# Mutating a minibinder against dihydrofolate reductase

The target was dihydrofolate reductase from Gammaproteobacteria.

Target sequence: MSVSLIAALDHDHAIGKGGQMPWHLPDDLRHFKALTLGKVVLMGYRTALSIGRALPGRQNLVLSRRHDAPFPGQETVRSLEEALAIADGRALMVIGGGEVYRLALPLARRLFLTWVDRRVEAADTFFPRVRFSEWVEVSRVHHPADAKHACAFDFVEYVRE

Starting binder: MRRRRFNREGFRLFLDILEALVRSGRLNEDTFDARYQIFEEAGVDDAVFRQIYRYFILFDPEEFLEGLEEVYEKYGV

Co-folded model of the target and the binder:
Amino acid sequence: MSVSLIAALDHDHAIGKGGQMPWHLPDDLRHFKALTLGKVVLMGYRTALSIGRALPGRQNLVLSRRHDAPFPGQETVRSLEEALAIADGRALMVIGGGEVYRLALPLARRLFLTWVDRRVEAADTFFPRVRFSEWVEVSRVHHPADAKHACAFDFVEYVRE
Amino acid sequence: MRRRRFNREGFRLFLDILEALVRSGRLNEDTFDARYQIFEEAGVDDAVFRQIYRYFILFDPEEFLEGLEEVYEKYGV
């Protein structure tokens, strides 16, 4: 059983602005899909609303006190503990937002972070502070800016010491 | 003011073109991006373009079309 966090963040650890992802990076979306497909994903209520539908091919868990999740194919859980019980030894992929990342970070064994080479002006949502001395970088793949990507970024995987 | 006013017919044209491209198997990153000008002229927030693009990347064609239907309804087009 493992808890993993997956996020894209800028140099200031910004992950969102106005309830939206602040960049247009198609290959990061494909990377996200590749890492989460076939797994259990956990997200906050606002993230579930922002995605707008259940993610296909994944078990969709929404951390919320509400009775119902925002969309068909999503399931409400009231705690991280409940999400772990449902996962039942399978990988749990935490996909956002900032509050759910913060809640899950103490239990996480892997981080899949995309470091986006820009600074988001007036960001309002941030990835929690990570004590990187507790983590080992095990992979880094650079993606340059190109015709489809306004900025460069790195796919980086960390595992907890 | 730099923002265009909402142009209902322009936005409907944008969505209709995306639908046609999906149904004909011709929607890809290039054909999607080529429609940005029509979208921009409709006076809709760029976040909506990115949201629809996310649907294109994350969902298969049938689910994408369902997502487009929700956008049509939201904007009354």

Every structure and every verdict on binding here was computed, and none was measured.

## The binder's helices and the loop at position 59

The first variant changed the binder's isoleucine 57 to leucine and phenylalanine 59 to methionine, and it ranked lower than the starting design, which served as the reference. Neither had a reliable placement on the target, so contacts could not explain the difference.

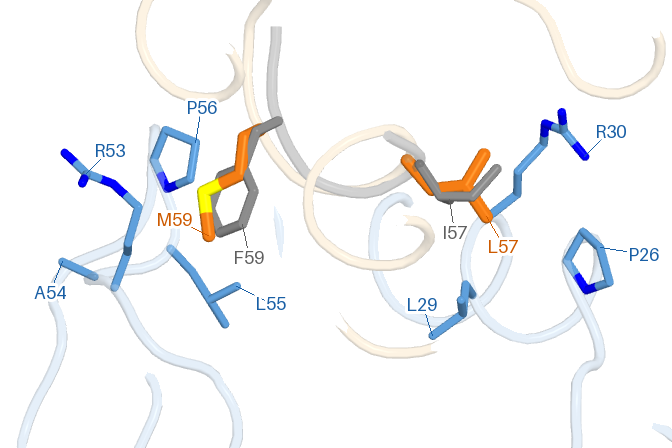
Isoleucine 57 to leucine and phenylalanine 59 to methionine near target Leu29, Arg30 and Pro56, with old side chains gray, new ones orange and target residues blue. In every panel, a dashed line is a polar contact in that particular model; the discussion ignores those that don't recur across predictions.

Changing alanine 47 to valine, glutamate 63 to aspartate, glutamate 66 to glutamine and glutamate 70 to histidine gave a variant that underperformed in silico. It removed negative charge from helix 4, but its position remained too uncertain to interpret.

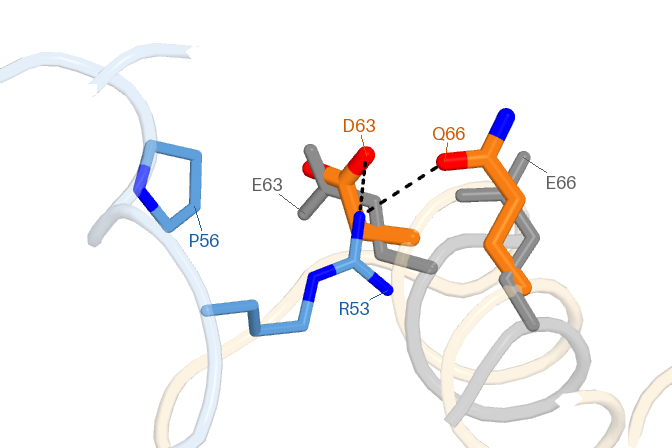
Glutamate 63 to aspartate and glutamate 66 to glutamine, with target Arg53 and Pro56.

Arginine 54 to tyrosine, in helix 3, ranked lower. Trading a charged side chain for an aromatic ring still left the binder without a settled position.

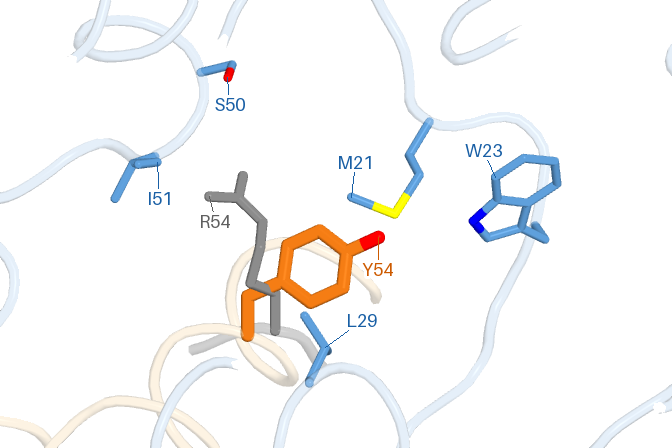
Arginine 54 to tyrosine, with target Met21, Trp23, Leu29 and Ile51.

Glycine 10 to leucine with tyrosine 72 to arginine left the ranking about level. Neither new residue, in helices 1 and 4 respectively, touched the target consistently, and the starting design remained the reference.

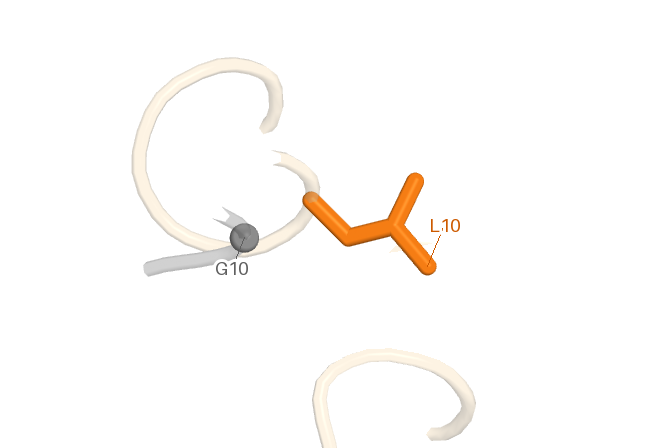
Glycine 10 to leucine, with no target residue close enough to draw.

With arginine 54 to methionine, the modelled interface improved, and this variant became the reference. The binder now had a defined position, with its Met54 resting against target Leu29 and Ile51. A flexible, nonpolar side chain probably suited these greasy neighbours better than arginine's charge or tyrosine's rigid, polar-tipped ring.

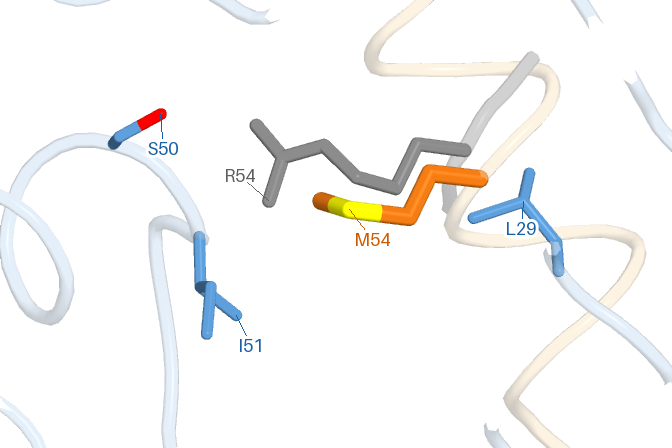
Arginine 54 to methionine, with target Leu29, Ser50 and Ile51.

## Helix 3 and the contacts on either side

The next variant combined aspartate 30 to leucine, tyrosine 55 to arginine, leucine 58 to phenylalanine and glutamate 63 to arginine. It ranked far lower and had no dependable placement. In the reference, binder Asp30 formed a salt bridge with target Lys148, Leu58 lay against target Phe32 and Leu55, and Glu63 met target Pro56. Binder Tyr55 grazed target Ile51, Gly52 and Arg53. Losing the bridge, crowding position 58 or bringing positive charge near Arg53 could each have contributed.

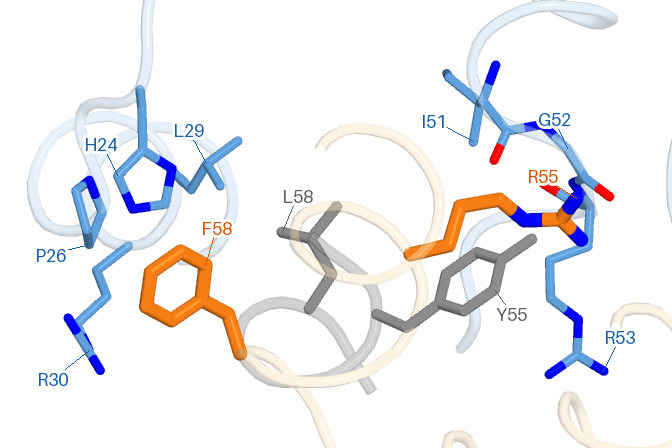
Leucine 58 to phenylalanine and tyrosine 55 to arginine, with the variant laid onto the reference's pose near target Leu29, Ile51 and Arg53.

Phenylalanine 56 to leucine underperformed in silico, and the placement became uncertain. Binder Phe56 had only brushed target Arg30, which hardly explained the loss. Its ring may have supported the binder's own fold.

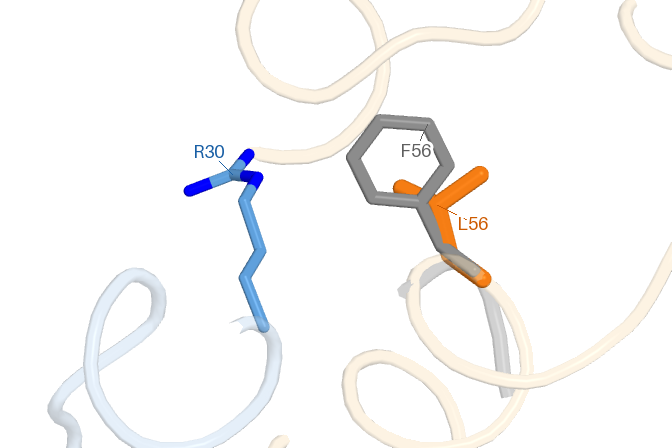
Phenylalanine 56 to leucine, with target Arg30.

When tyrosine 53 to phenylalanine, tyrosine 55 to threonine and isoleucine 57 to alanine came together, the modelled interface deteriorated sharply and no clear pose survived. Binder Tyr53 had leaned on target His24 and Pro26. Binder Ile57 had covered target Leu29 and Arg30, with a backbone hydrogen bond to target Lys33. Shrinking positions 55 and 57 plausibly removed useful surface, though no mutation could be blamed individually.

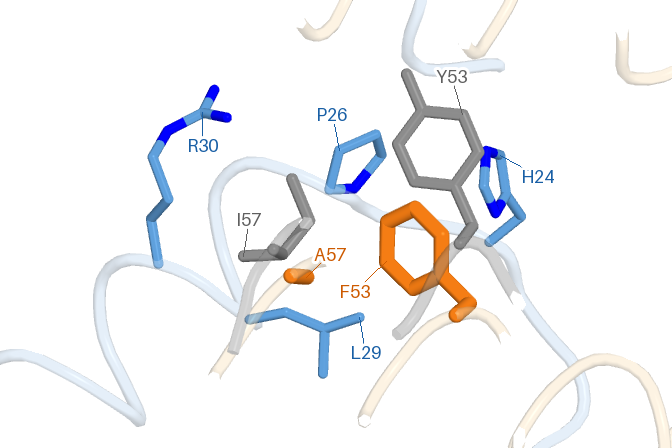
Isoleucine 57 to alanine and tyrosine 53 to phenylalanine, with target His24, Pro26, Leu29 and Arg30.

Aspartate 33 to tyrosine, glutamate 63 to phenylalanine and glutamate 66 to alanine ranked far lower, again without a reliable placement. Binder Asp33 had paired with target Lys148, Glu66 had paired with target Arg53, and Glu63 had touched target Pro56. Removing acids at both basic sites at once was probably costly.

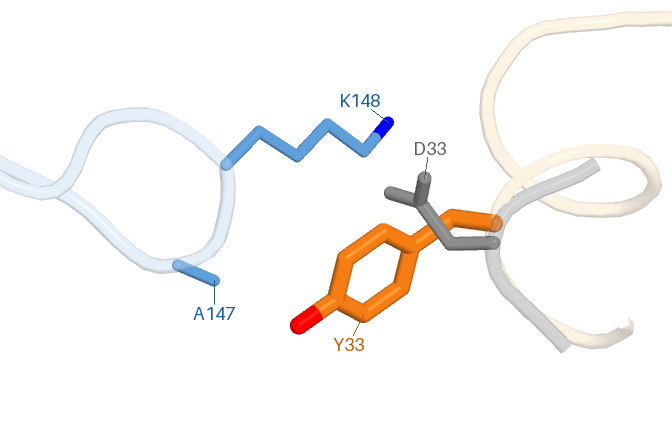
Aspartate 33 to tyrosine, with target Ala147 and Lys148.

## The rim near target His24 and Arg53

A variant carrying arginine 35 to alanine, phenylalanine 49 to tyrosine and glutamine 51 to lysine outperformed the reference in silico and replaced it. Binder Tyr49 lightly touched target His24, where phenylalanine had made no lasting contact. Binder Lys51 skimmed target Ser50, Ile51 and Gly52 as glutamine had, and also reached target Leu49. Position 35 stayed clear of the target. Longer, polar-tipped side chains may have suited this rim, but the new contacts were faint and the credit could not be divided.

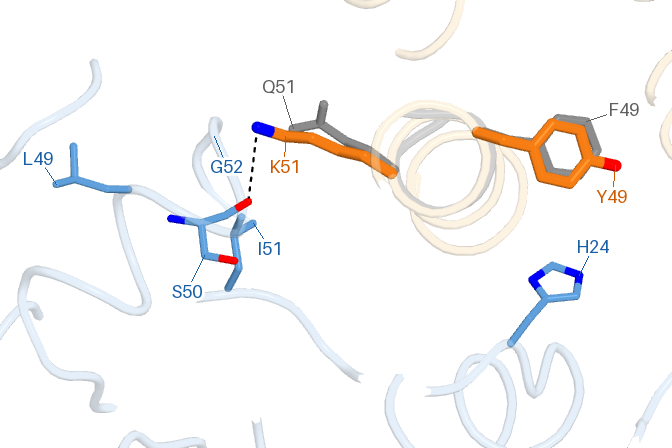
Glutamine 51 to lysine and phenylalanine 49 to tyrosine, with target His24, Leu49, Ser50, Ile51 and Gly52.

Tyrosine 36 to arginine, glutamate 41 to arginine, glutamate 66 to alanine and valine 71 to threonine ranked higher, and all were carried forward. Binder Arg36 newly grazed target His24, and binder Glu29 came to rest on target Lys148, while positions 41 and 71 made no consistent contact. Ala66 gave up the salt bridge to target Arg53, so that pairing was dispensable here. Binder Glu63 now paired with the same arginine, which may have compensated.

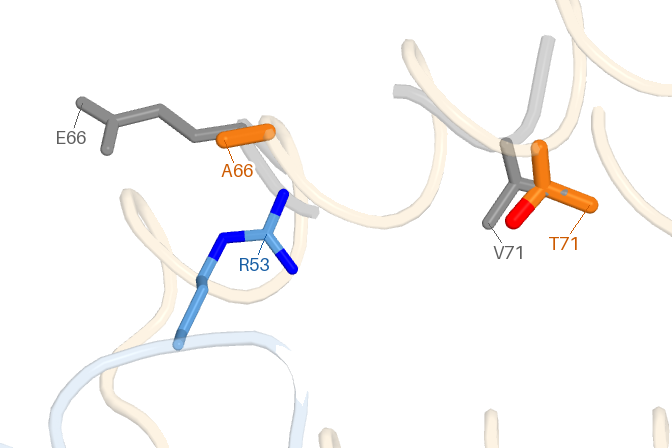
Glutamate 66 to alanine and valine 71 to threonine, with target Arg53.

The modelled interface improved with glutamate 63 to aspartate and tyrosine 72 to arginine, making this the new reference. The shorter Asp63 lay against target Arg53 in place of glutamate's salt bridge, and binder Arg50 gained contact with target Trp23. Binder Arg72 stayed off the target. Both mutations had appeared in earlier variants that brought no gain, so their value may have depended on the surrounding sequence.

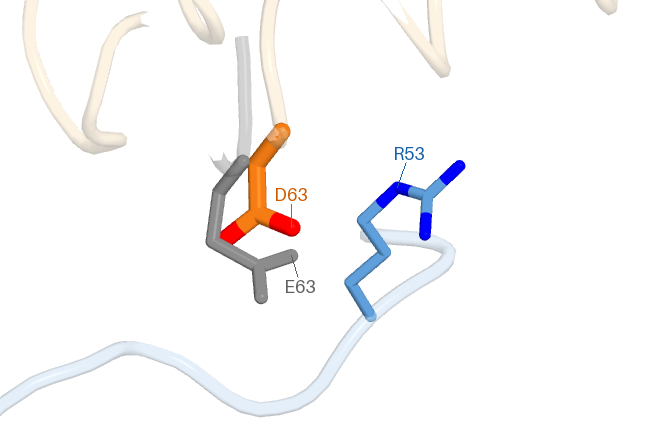
Glutamate 63 to aspartate, with target Arg53.

Methionine 1 to arginine, arginine 5 to proline, threonine 31 to leucine and valine 77 to alanine made little difference to the ranking and were not kept. None of these positions engaged the target steadily, before or after. The contact between binder Arg50 and target Trp23 disappeared at no evident cost.

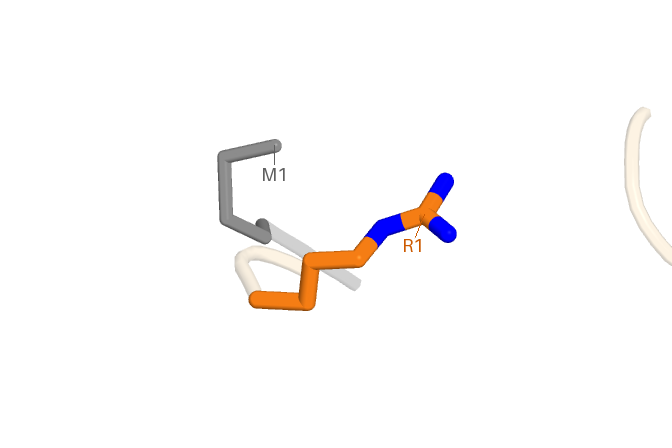
Methionine 1 to arginine, with no target residue close enough to draw.

Glutamate 70 to aspartate ranked about the same, so glutamate stayed. Its salt bridge to target Arg53 dwindled to a glancing touch with the shorter acid, and binder Asp63 also lost contact with that arginine. The exact geometry of these pairings seemed to matter little, at least while the negative charge remained.

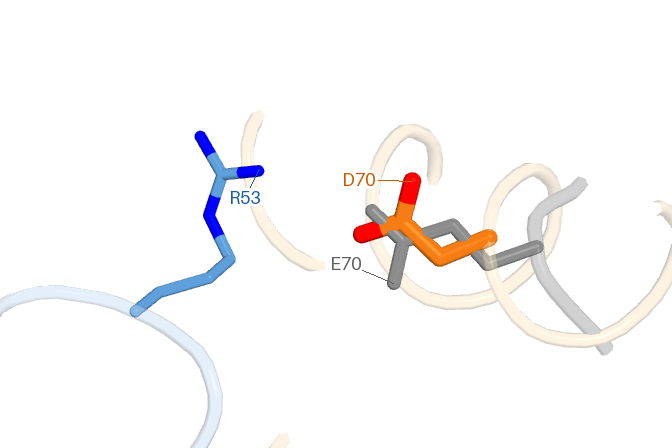
Glutamate 70 to aspartate, with target Arg53.

## The nonpolar centre and its polar border

Glutamate 29 to arginine with leucine 58 to tryptophan underperformed badly in silico, and the binder adopted a different pose. Binder Glu29 had formed a salt bridge with target Arg30 and touched target Lys148, despite lying near the like-charged target Asp27. Arg29 merely brushed target Gln20, Met21 and Pro22. Binder Leu58 had fitted against target Phe32, Lys33 and Leu55, whereas Trp58 lay on target Met21, Thr47 and Ile51 and hydrogen-bonded to target Ser50. Charge reversal, excess bulk or both probably disfavored the original arrangement.

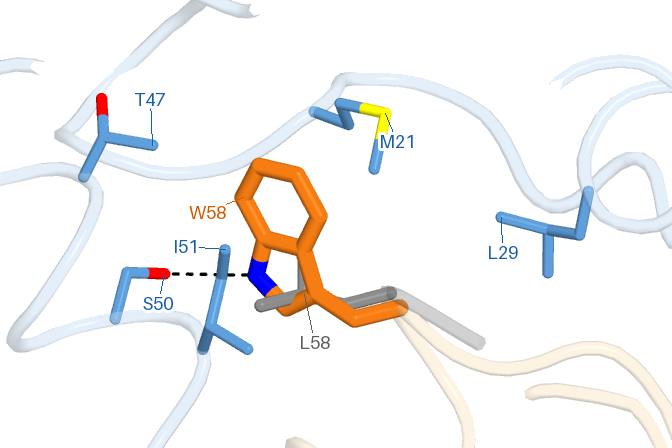
Leucine 58 to tryptophan, with the reference laid onto the variant's pose near target Met21, Thr47, Ser50 and Ile51.

Arginine 50 to tyrosine, tyrosine 53 to phenylalanine, methionine 54 to glutamate and phenylalanine 59 to leucine together ranked far lower. Binder Tyr50 kept target His24 but lost arginine's contact with target Trp23 and its hydrogen bond to the target Met21 backbone. Binder Phe53 retained both of tyrosine's partners.

At the centre, binder Glu54 still touched target Leu29 but lost Ile51, and binder Leu59 kept target Arg53 and Pro56 but lost Ile51 and Leu55. Contacts from binder Ala47, Leu58 and Asp63 also thinned. A charge on the nonpolar patch and a smaller side chain beside it were likely contributors, though neither was tested alone.

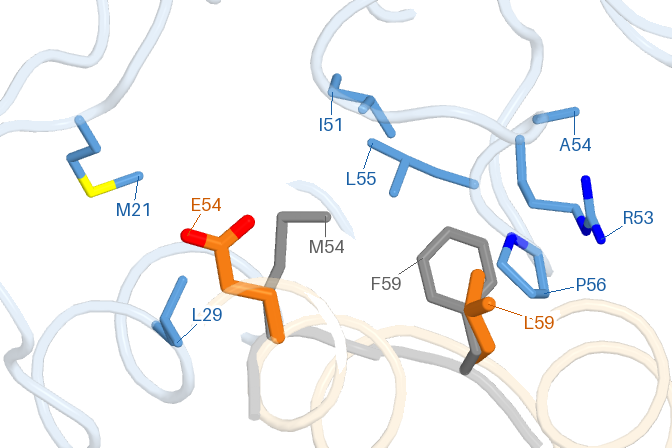
Phenylalanine 59 to leucine and methionine 54 to glutamate, with target Leu29, Ile51, Arg53, Leu55 and Pro56.

With aspartate 33 to proline, tyrosine 55 to phenylalanine and glutamate 70 to glutamine, the modelled interface deteriorated. Binder Pro33 lost the salt bridge to target Lys148 and may have strained helix 2. Binder Phe55 still lay on target Arg53 but, lacking a hydroxyl, lost the hydrogen bond to the target Ile51 backbone. Neutral Gln70 only grazed Arg53, and binder Asp63 lost contact with it. A new backbone hydrogen bond between binder Glu29 and target Lys148 did not make up for these changes.

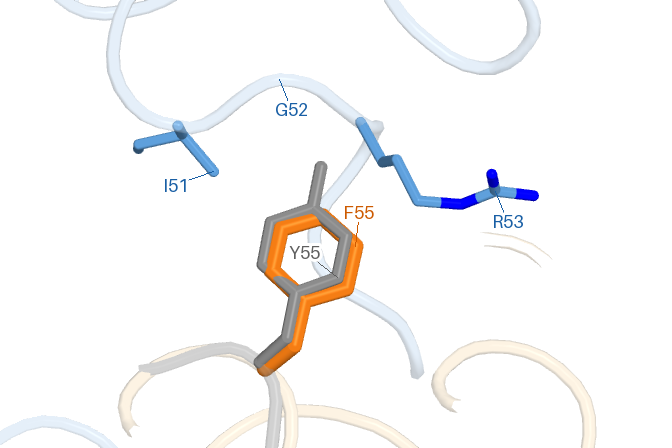
Tyrosine 55 to phenylalanine, with target Ile51, Gly52 and Arg53.

## Helix 2 and the binder's tail

Phenylalanine 32 to methionine outperformed the reference in silico and was adopted. Neither side chain at this helix 2 position touched the target consistently, so the contacts did not explain the gain. A change in the binder's internal packing was one possibility.

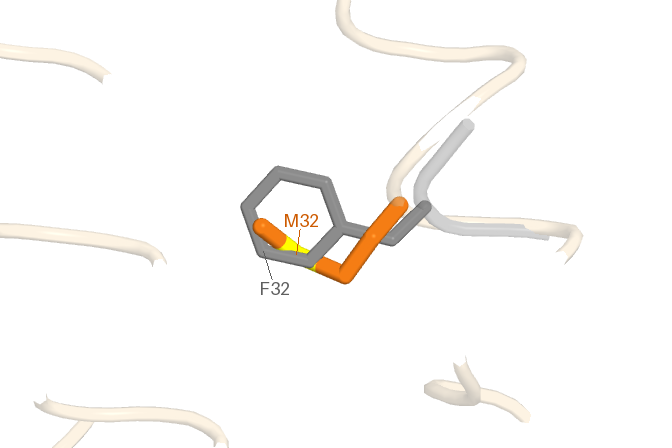
Phenylalanine 32 to methionine, with no target residue close enough to draw.

Valine 77 to alanine left the ranking essentially unchanged and was not kept. The binder's last residue made no sustained contact in either form.

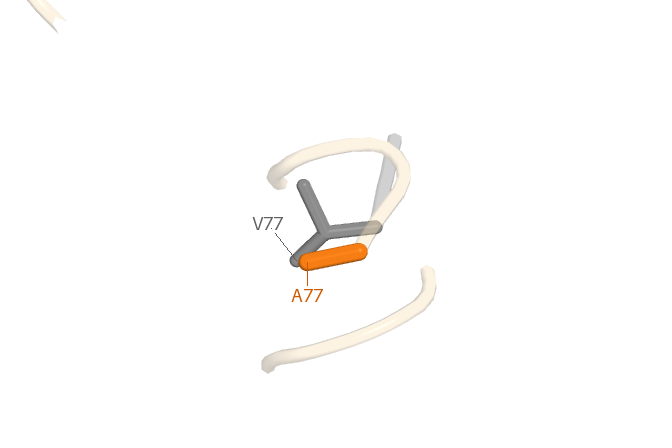
Valine 77 to alanine, with no target residue close enough to draw.

## What the target favored in the predictions

The best design was the variant that introduced Met32. It ranked far higher than the start and had a confidently predicted interface.

Final binder: MRRRRFNREGFRLFLDILEALVRSGRLNEDTMDAARQIFERAGVDDAVYRKIYMYFILFDPEDFLAGLEETREKYGV

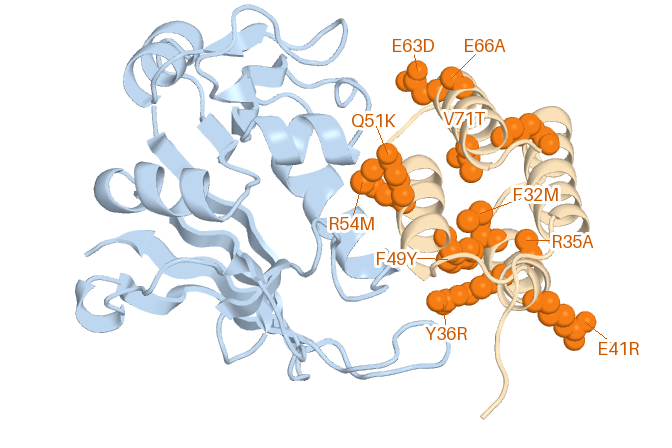
The final complex, with the target pale blue, the binder pale orange and side chains that differ from the start as orange spheres.

The predictions favored a nonpolar centre built on binder helix 3 and the following loop. The clearest evidence was at position 54, where methionine met target Leu29 and Ile51 and ranked above arginine and tyrosine. Binder Ile57 covered target Leu29 and Arg30, Leu58 met target Phe32, Lys33 and Leu55, and Phe59 spanned target Ile51, Arg53, Leu55 and Pro56. Those three were only changed in combinations, but every such variant ranked lower.

Around that centre, the models favored aromatic and hydrogen-bonding side chains. Binder Tyr49 and Tyr53 lay on target His24, with Tyr53 also reaching Pro26. Binder Arg50, Lys51 and Tyr55 bonded to the target backbone at Met21, Ser50 and Ile51, respectively.

The target's basic residues were best matched by acids. Binder Glu29 paired with target Arg30, Asp30 and Asp33 with target Lys148, and Asp63 and Glu70 with target Arg53. Not every bridge was needed, since Glu66 could go and position 70 tolerated aspartate.

Mostly on the evidence of combined mutations, the predictions argued against charge at binder position 54, aromatic bulk at 58, smaller side chains at 55, 57 and 59, and losing the acids that faced target Arg30 and Lys148. They also favored keeping binder Phe56, whose replacement by leucine alone ranked lower despite its slight contact with the target.